Researcher: The target is the co-chaperone DjlA N-terminal domain-containing protein from Flammeovirga: MIADTAHLNEFSYNEKLSFTKVLENMIHADCKVEDEEILYFEEFKKRINLNDEYVIEAKNMETQKCIDILKYMSNAKKQIVYESLIELANADNEFHPNEKVLIDNICQLIKYTP

The starting nanobody, numbered sequentially along its chain, is: QVQLVETGGGLVQPGGSLRLSCAASGFDFDYHSMGWARQVPGKGLEWVSYITLQGTAEYQDSVKGRFTISRDNAKSTVYLQMNSLKPEDTAVYYCATVRLLFLGLEGMASWGQGTQVTVSS

Here is the predicted structure of the unmutated complex.
């Protein structure tokens, strides 16, 4: 399953919020925000196609709720989330150690083995 | 520098087979999804197949069941096995890195130089 517009539409509203939250956390993981990561996130928000306030709602979502929603998704949806985190982290062709650690931690919390 | 070098193209009769290879260098191959696109004469560029970093494959409808994409991370190489070739498969085939978020050709970022496949009797 590939993270395209058709597959993202299979995510529920709360799953879209949780997905958005983990991508935003990745962008801020290493104190430097790269232009390519910003462009990736903007395209992601466009393809999610929700109202302007959903990013704020995602940011305000409780972390444990976010983890629980992601944890109980299908493996196919977890794969999409994982691959999008990797794509974001590699947006400028540099995969930083802090981002690798964060992705590994997210995988452990949501019970996804890549 | 990202480098993608396609090989394996050539002239083949309808119903024949070819295997394309794409040797990659200059980036962390294991963390990139990869894909194939083709430039068909008299028609635009179109995506053919993707393979995710975890090995999940997707295909354009016109090649499903005939083409198989695969990857060998140890060799930093992507393959396209093309069976039951038809004259309409004649094209220049390009290997590319893929960002799965972007649909179709928009997801293809770094490109090889291409290899010609000609299917003709």
């Amino acid at each position: 399953m590939i993270a395209d517009t058709a597959h993202l539409n299979e995510f529920s509203y709360n799953e879209k919020l949780s997905f958005t939250k983990v991508l935003e956390n990745m962008i801020h993981a290493d104190c430097k925000v790269e232009d390519e990561e910003i462009l990736y996130f903007e395209e992601f928000k466009k393809r999610i196609n929700l109202n302007d306030e959903y990013v704020i709602e995602a940011k305000n979502m409780e972390t444990q709720k976010c983890i629980d929603i992601l944890k109980y998704m299908s493996n196919a949806k977890k794969q999409i989330v994982y691959e999008s985190l990797i794509e974001l982290a590699n947006a400028d062709n540099e995969f930083h150690p802090n981002e690798k650690v964060l992705i590994d931690n997210i995988c452990q919390l949501i019970k996804y083995t890549p | 520098q990202v480098q993608l070098v396609e090989t394996g193209g050539g002239l083949v009769q309808p119903g024949g087979s070819l295997r394309l290879s794409c040797a990659a260098s200059g980036f962390d191959f294991d963390y990139h999804s990869m894909g194939w696109a083709r430039q068909v004469p008299g028609k635009g560029l179109e995506w053919v197949s993707y393979i995710t970093l975890q090995g999940t494959a997707e295909y354009q409808d016109s090649v499903k069941g005939r083409f198989t994409i695969s990857r060998d991370n140890a060799k930093s190489t992507v393959y396209l096995q093309m069976n039951s070739l038809k004259p309409e498969d004649t094209a220049v085939y390009y290997c590319a890195t893929v960002r799965l978020l972007f649909l179709g050709l928009e997801g293809m970022a770094s490109w090889g130089q291409g290899t010609q496949v000609t299917v003709s009797s």

Modeller: All structures and effects on binding here are a prediction model's presumably reasonable guesses, and none is measured.

Researcher: What does Leu101Ile do in the binder's CDR3?

Modeller: Computed binding goes down. Leu101 rests against target Tyr40, Glu43, Phe44 and Arg47, while its backbone hydrogen-bonds to Arg47 and Glu87. The isoleucine design has no reliable placement. Branching next to the backbone may fit this site poorly.

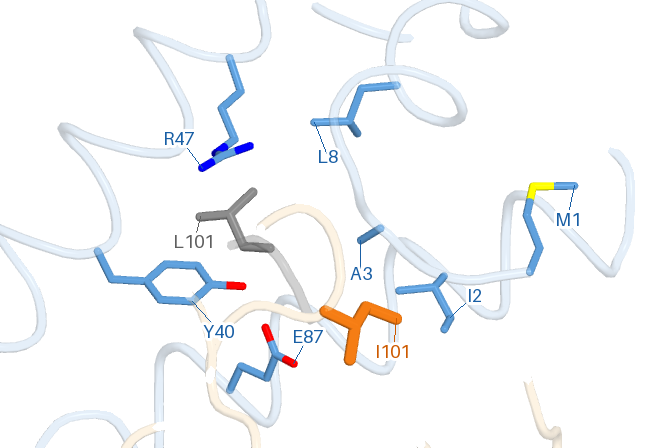
Leu101Ile near target Tyr40, Arg47 and Glu87, overlaid on the earlier pose, with the old side chain gray, the new one orange and target residues blue. Dashes in these pictures mark polar contacts in a single prediction; the text follows the consensus of the predictions, so the two can differ.

Researcher: What about Tyr31Arg in CDR1 with Tyr50Ala in CDR2?

Modeller: The pair lowers computed binding. Binder Tyr31 lies against target Ile86, Phe95 and Lys100, and binder Tyr50 against target Ile2. The new pose is uncertain, but losing either ring, or putting a positive charge near Lys100, could be responsible.

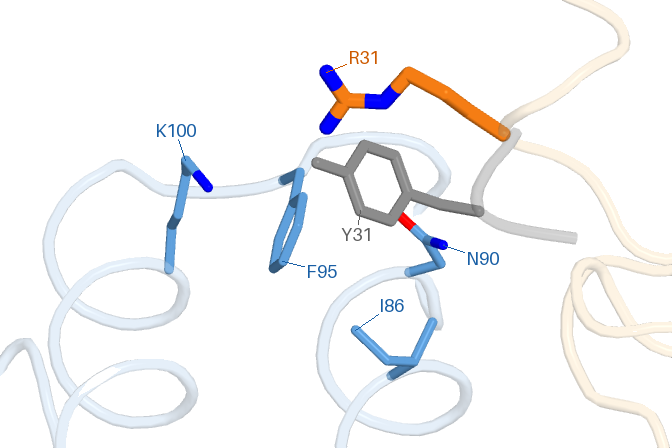
Tyr31Arg with target Ile86, Asn90, Phe95 and Lys100.

Researcher: And Leu100Ala in CDR3?

Modeller: Computed binding falls. Leu100 touches target Ile2 and makes a backbone hydrogen bond to Glu87. The alanine design cannot be placed confidently; perhaps a methyl group gives the loop too little support.

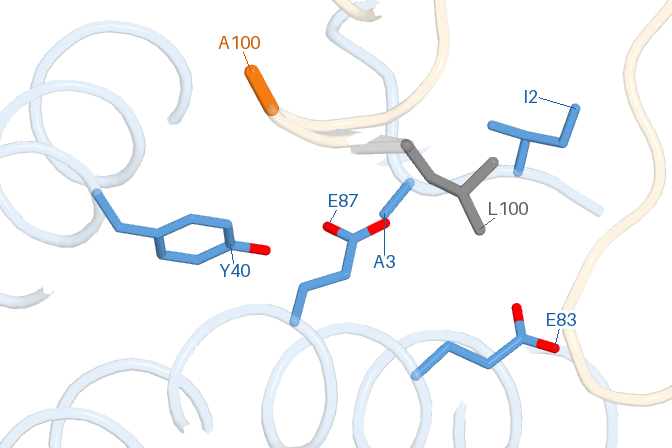
Leu100Ala overlaid on the earlier pose, with target Ile2, Tyr40 and Glu87.

Researcher: How do Tyr50His and Leu103Thr fare together?

Modeller: Computed binding goes up, making this the best design so far. In CDR3, Leu103 sits against target Asp4 and Arg47, whereas Thr103 hydrogen-bonds to Arg47 and touches Ile2. A small hydroxyl side chain plausibly suits those charged surroundings. Binder His50 only grazes target Met1, replacing tyrosine's contact with Ile2. Both mutations carry forward, though their contributions cannot be separated.

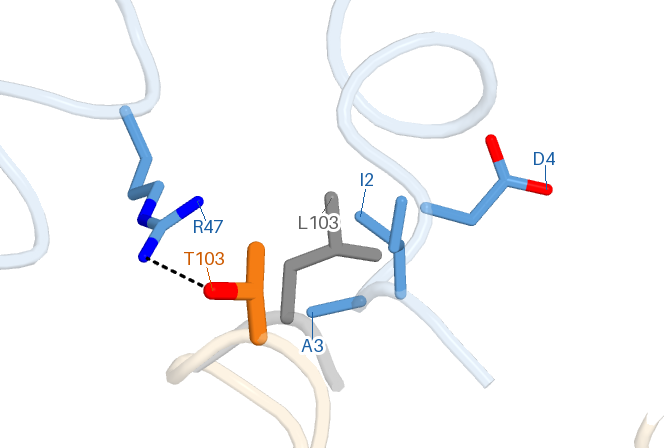
Leu103Thr with target Ile2, Asp4 and Arg47.

Researcher: From there, what happens with Leu100Phe and Thr103Leu?

Modeller: Computed binding drops sharply. Restoring leucine removes the hydroxyl that bonds to target Arg47, and a bulky phenylalanine might disturb position 100's backbone bond to target Glu87. Without a dependable pose, both explanations are tentative.

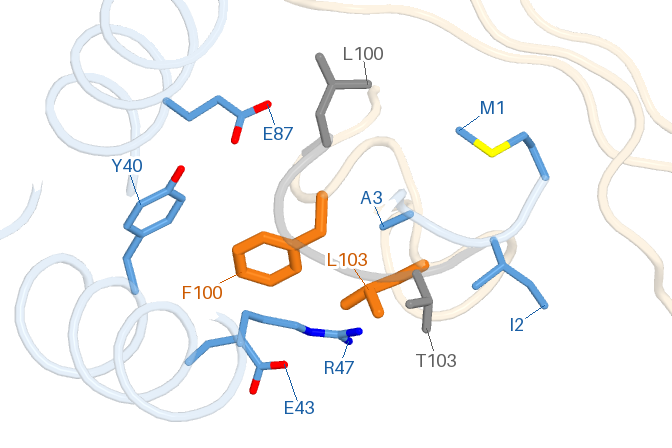
Leu100Phe and Thr103Leu overlaid on the earlier pose, with target Ile2, Arg47 and Glu87.

Researcher: What about Tyr31Asn, Thr52Lys and Gly104Phe, one in each CDR?

Modeller: Together they send computed binding far down. Asparagine lacks the ring that covers target Ile86 and Phe95, and lysine replaces a short hydrogen-bond partner of target Glu83. Binder Gly104 has no lasting contact, though its flexibility may matter. No clear pose emerges to distinguish these possibilities.

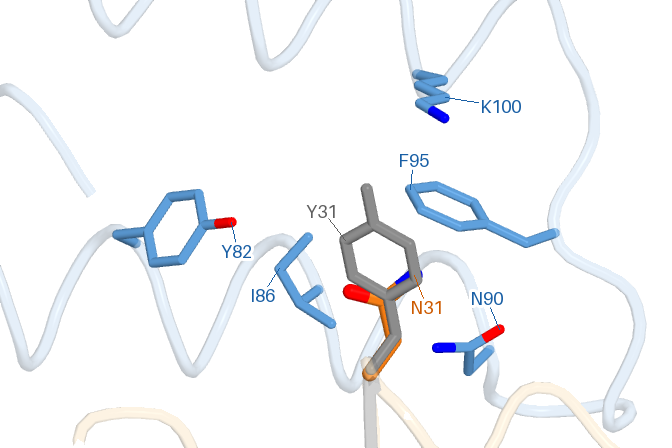
Tyr31Asn overlaid on the earlier pose, with target Ile86, Phe95 and Lys100.

Researcher: And Thr52His with Thr103Met?

Modeller: Computed binding goes down. His52 keeps a hydrogen bond to target Glu83 and adds others to Gln79 and the Met1 backbone. Binder Met103 touches target Asp4 but loses threonine's Ile2 contact and Arg47 hydrogen bond. That loss may outweigh the gains.

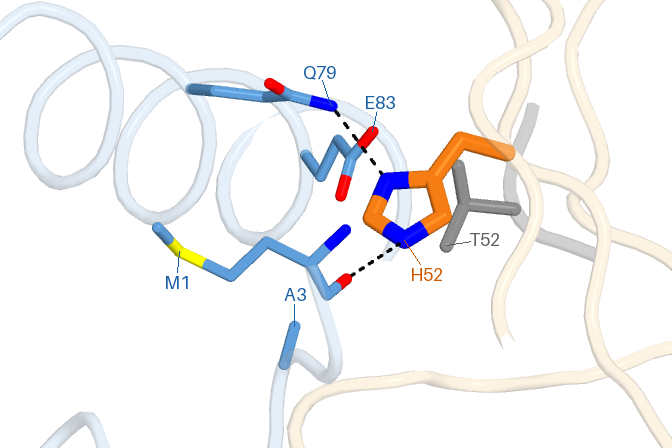
Thr52His with target Met1, Gln79 and Glu83.

Researcher: What comes of Met34Phe, Gln54Leu and Leu101Met?

Modeller: Computed binding rises, and all three enter the best design so far. In CDR2, Leu54 gives up glutamine's hydrogen bond to target Tyr112, keeps contact with Gln79 and Tyr82, and adds Glu83 and Pro114. The tyrosine and proline rings plausibly favor a nonpolar neighbor. Flexible Met101 still lies against target Tyr40, Glu43 and Phe44, with both backbone bonds intact, although its packing against Arg47 goes. Binder Phe34, like the methionine it replaces, makes no consistent contact. No single mutation can take the credit.

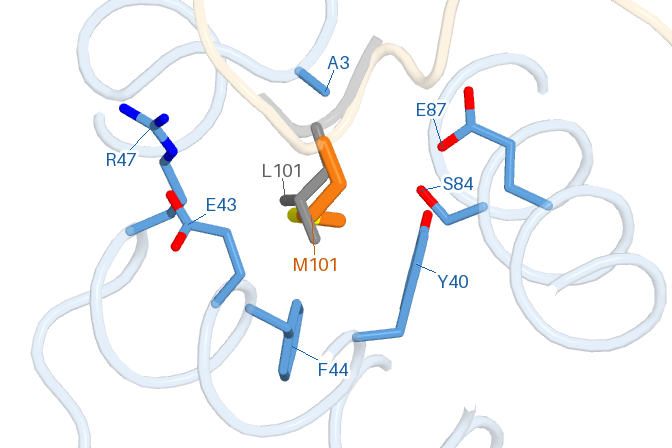
Leu101Met with target Tyr40, Glu43, Phe44, Arg47 and Glu87.

Researcher: How does that design respond to Thr56His and Gly104Leu?

Modeller: Its computed binding declines. In CDR2, His56 preserves threonine's hydrogen bond to target Gln79, while binder Leu104 just brushes target Ile2. Binder Val2 and His32 gain contacts with target Asn93 and Asn90, respectively, but binder His50 and Glu58 leave target Met1. These exchanges do not clearly explain the decline.

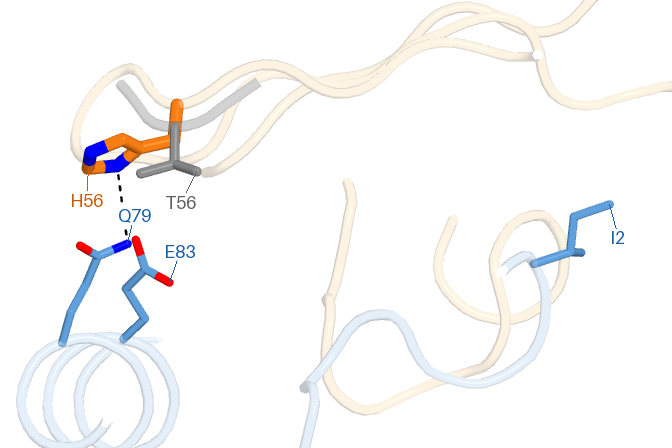
Thr56His with target Ile2, Gln79 and Glu83.

Researcher: What does Leu53Asp do in CDR2?

Modeller: It brings computed binding down steeply. Leu53 nestles against target Glu83 and Ile86. With aspartate, the binder adopts a different pose, where Asp53 forms a salt bridge with target Lys21 and sits near the similarly charged Glu62. The original site probably disfavors a carboxylate between an acidic residue and a hydrophobic one.

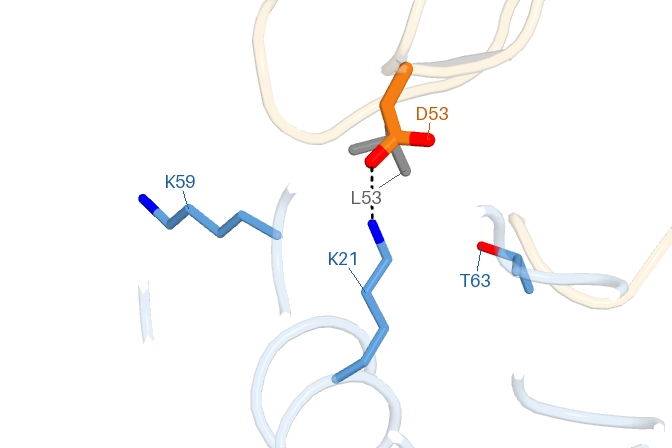
Leu53Asp with target Lys21, Lys59 and Thr63, the earlier binder overlaid on the new pose.

Researcher: And Leu54Ala with Phe102Val?

Modeller: There is a large fall in computed binding. Both mutations shrink hydrophobic side chains: Leu54 reaches target Tyr82 and Pro114, and Phe102 in CDR3 covers target Tyr40 and Glu43. Lost packing at either patch is a plausible cause, although the new arrangement is unresolved.

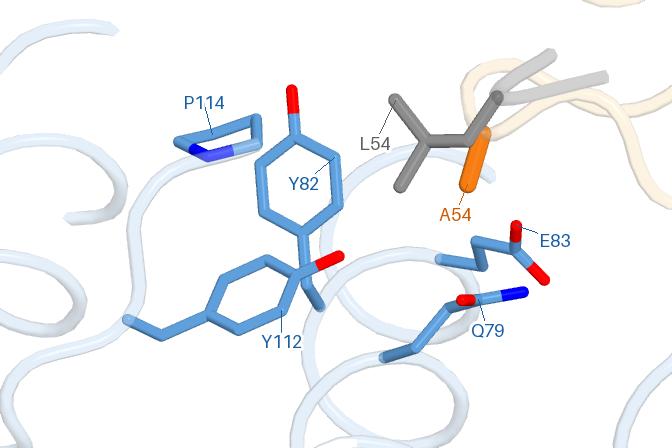
Leu54Ala with target Gln79, Tyr82, Glu83 and Pro114.

Researcher: What about Thr52His, Leu53Arg and Thr103Ile?

Modeller: Computed binding goes down a long way. Histidine and arginine bring larger polar groups to positions that meet target Glu83 and Ile86, while isoleucine cannot make threonine's side-chain bond to target Arg47. Crowding or that missing bond may matter, but there is no trustworthy pose to check.

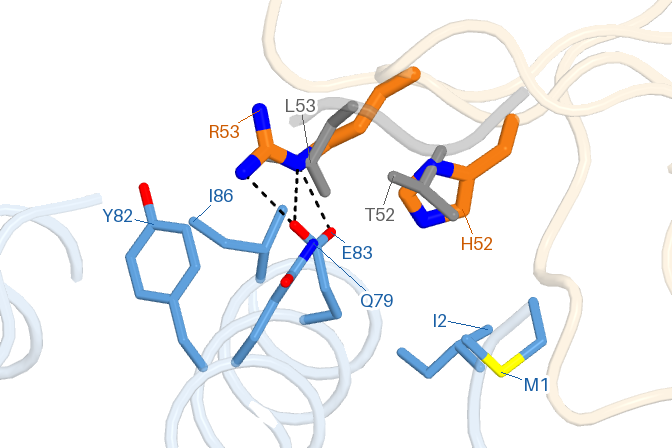
Thr52His and Leu53Arg with target Gln79, Glu83 and Ile86.

Researcher: How does Met101Trp fare?

Modeller: Computed binding falls heavily. Tryptophan retains methionine's packing partners, also reaches target Leu8, Phe19, Arg47, Ile80 and Ser84, and hydrogen-bonds to Tyr40 and Ser84. However, its backbone bond to Glu87 disappears. Despite new hydrogen bonds elsewhere, binder Tyr31 also loses its backbone bond to target Asn90, and binder His50 and Glu58 leave target Met1. The large ring may wedge in at the expense of the surrounding fit.

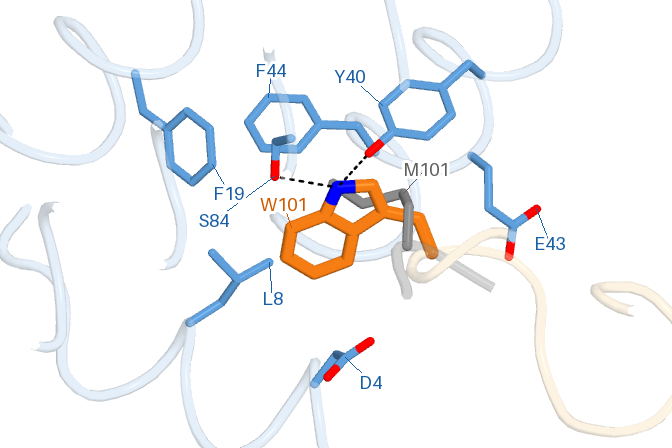
Met101Trp with target Leu8, Phe19, Tyr40, Phe44 and Ser84.

Researcher: And Tyr31Asn with Glu58Pro?

Modeller: This pair takes computed binding far down. Asparagine removes the aromatic surface facing target Ile86, Phe95 and Lys100. Proline replaces a CDR2 residue touching target Met1 and could distort the binder's backbone. Either may contribute, and the design has no convincing placement.

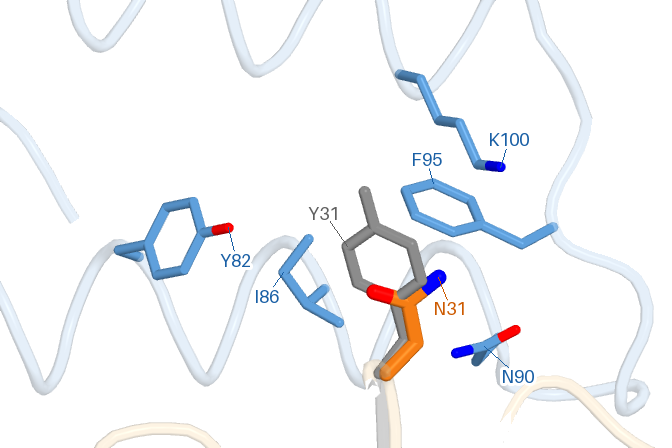
Tyr31Asn overlaid on the earlier pose, with target Ile86, Asn90 and Phe95.

Researcher: What does Thr52Arg do alone?

Modeller: Computed binding goes down. Arginine stays against target Glu83 and exchanges threonine's hydrogen bond for a salt bridge, but binder His50 and Glu58 lose contact with target Met1. Accommodating the longer side chain may cost more than the charge pairing returns.

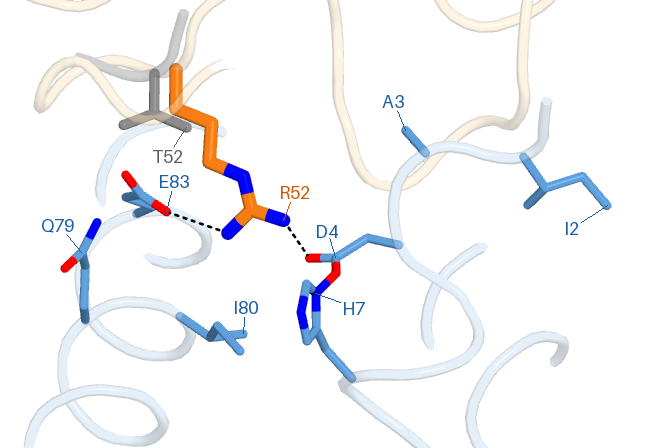
Thr52Arg with target Ile2, Gln79 and Glu83.

Researcher: And Leu53Ile?

Modeller: Computed binding goes up, and the mutation is kept. Isoleucine meets the same target residues, Glu83 and Ile86. Binder Leu54 gains a backbone hydrogen bond to target Glu83, while binder Leu100 loses packing against target Glu87. The different branching may settle CDR2 more favorably while preserving its hydrophobic contact.

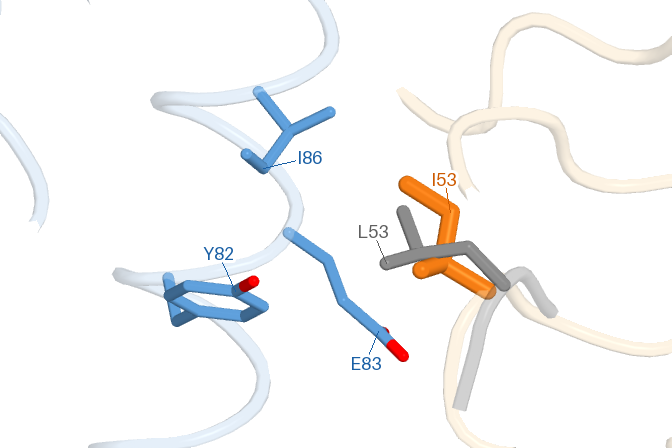
Leu53Ile with target Tyr82, Glu83 and Ile86.

Researcher: Which design is best overall?

Modeller: The one carrying Met34Phe, Tyr50His, Leu53Ile, Gln54Leu, Leu101Met and Leu103Thr. Its computed binding is far above the starting design's, and its interface is confidently predicted: QVQLVETGGGLVQPGGSLRLSCAASGFDFDYHSFGWARQVPGKGLEWVSHITILGTAEYQDSVKGRFTISRDNAKSTVYLQMNSLKPEDTAVYYCATVRLMFTGLEGMASWGQGTQVTVSS

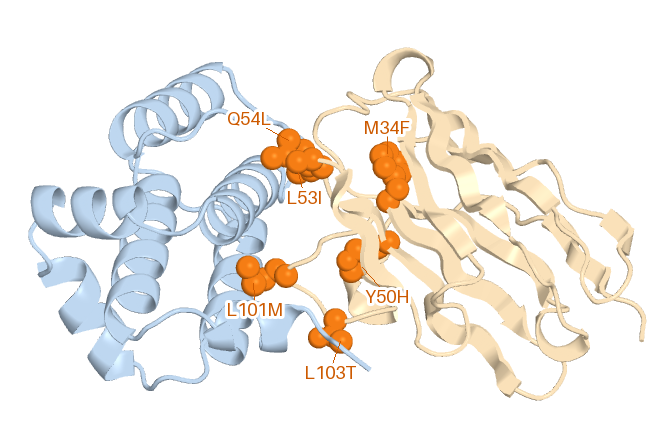
The whole final complex, with the target pale blue, the binder pale orange and side chains that differ from the start as orange spheres.

Researcher: What does this target want from a binder?

Modeller: The predictions favor well-fitted hydrophobic side chains bordered by small hydrogen-bonding ones. Binder Tyr31, Ile53 and Leu54 supply aromatic and aliphatic cover for target Tyr82, Ile86, Phe95 and Pro114. Binder Met101 and Phe102 cover the patch around target Tyr40, with the CDR3 backbone bonding to Arg47 and Glu87. Threonines at binder positions 52, 56 and 103 reach target Glu83, Gln79 and Arg47, respectively. Several of these preferences rest on combined mutations.

The predictions argue against a negative charge at binder position 53, arginine at 52, isoleucine or tryptophan at 101, and trimming the side chains at 31, 54, 100 or 102. Extra contacts or a new salt bridge do not guarantee better computed binding when existing contacts are lost.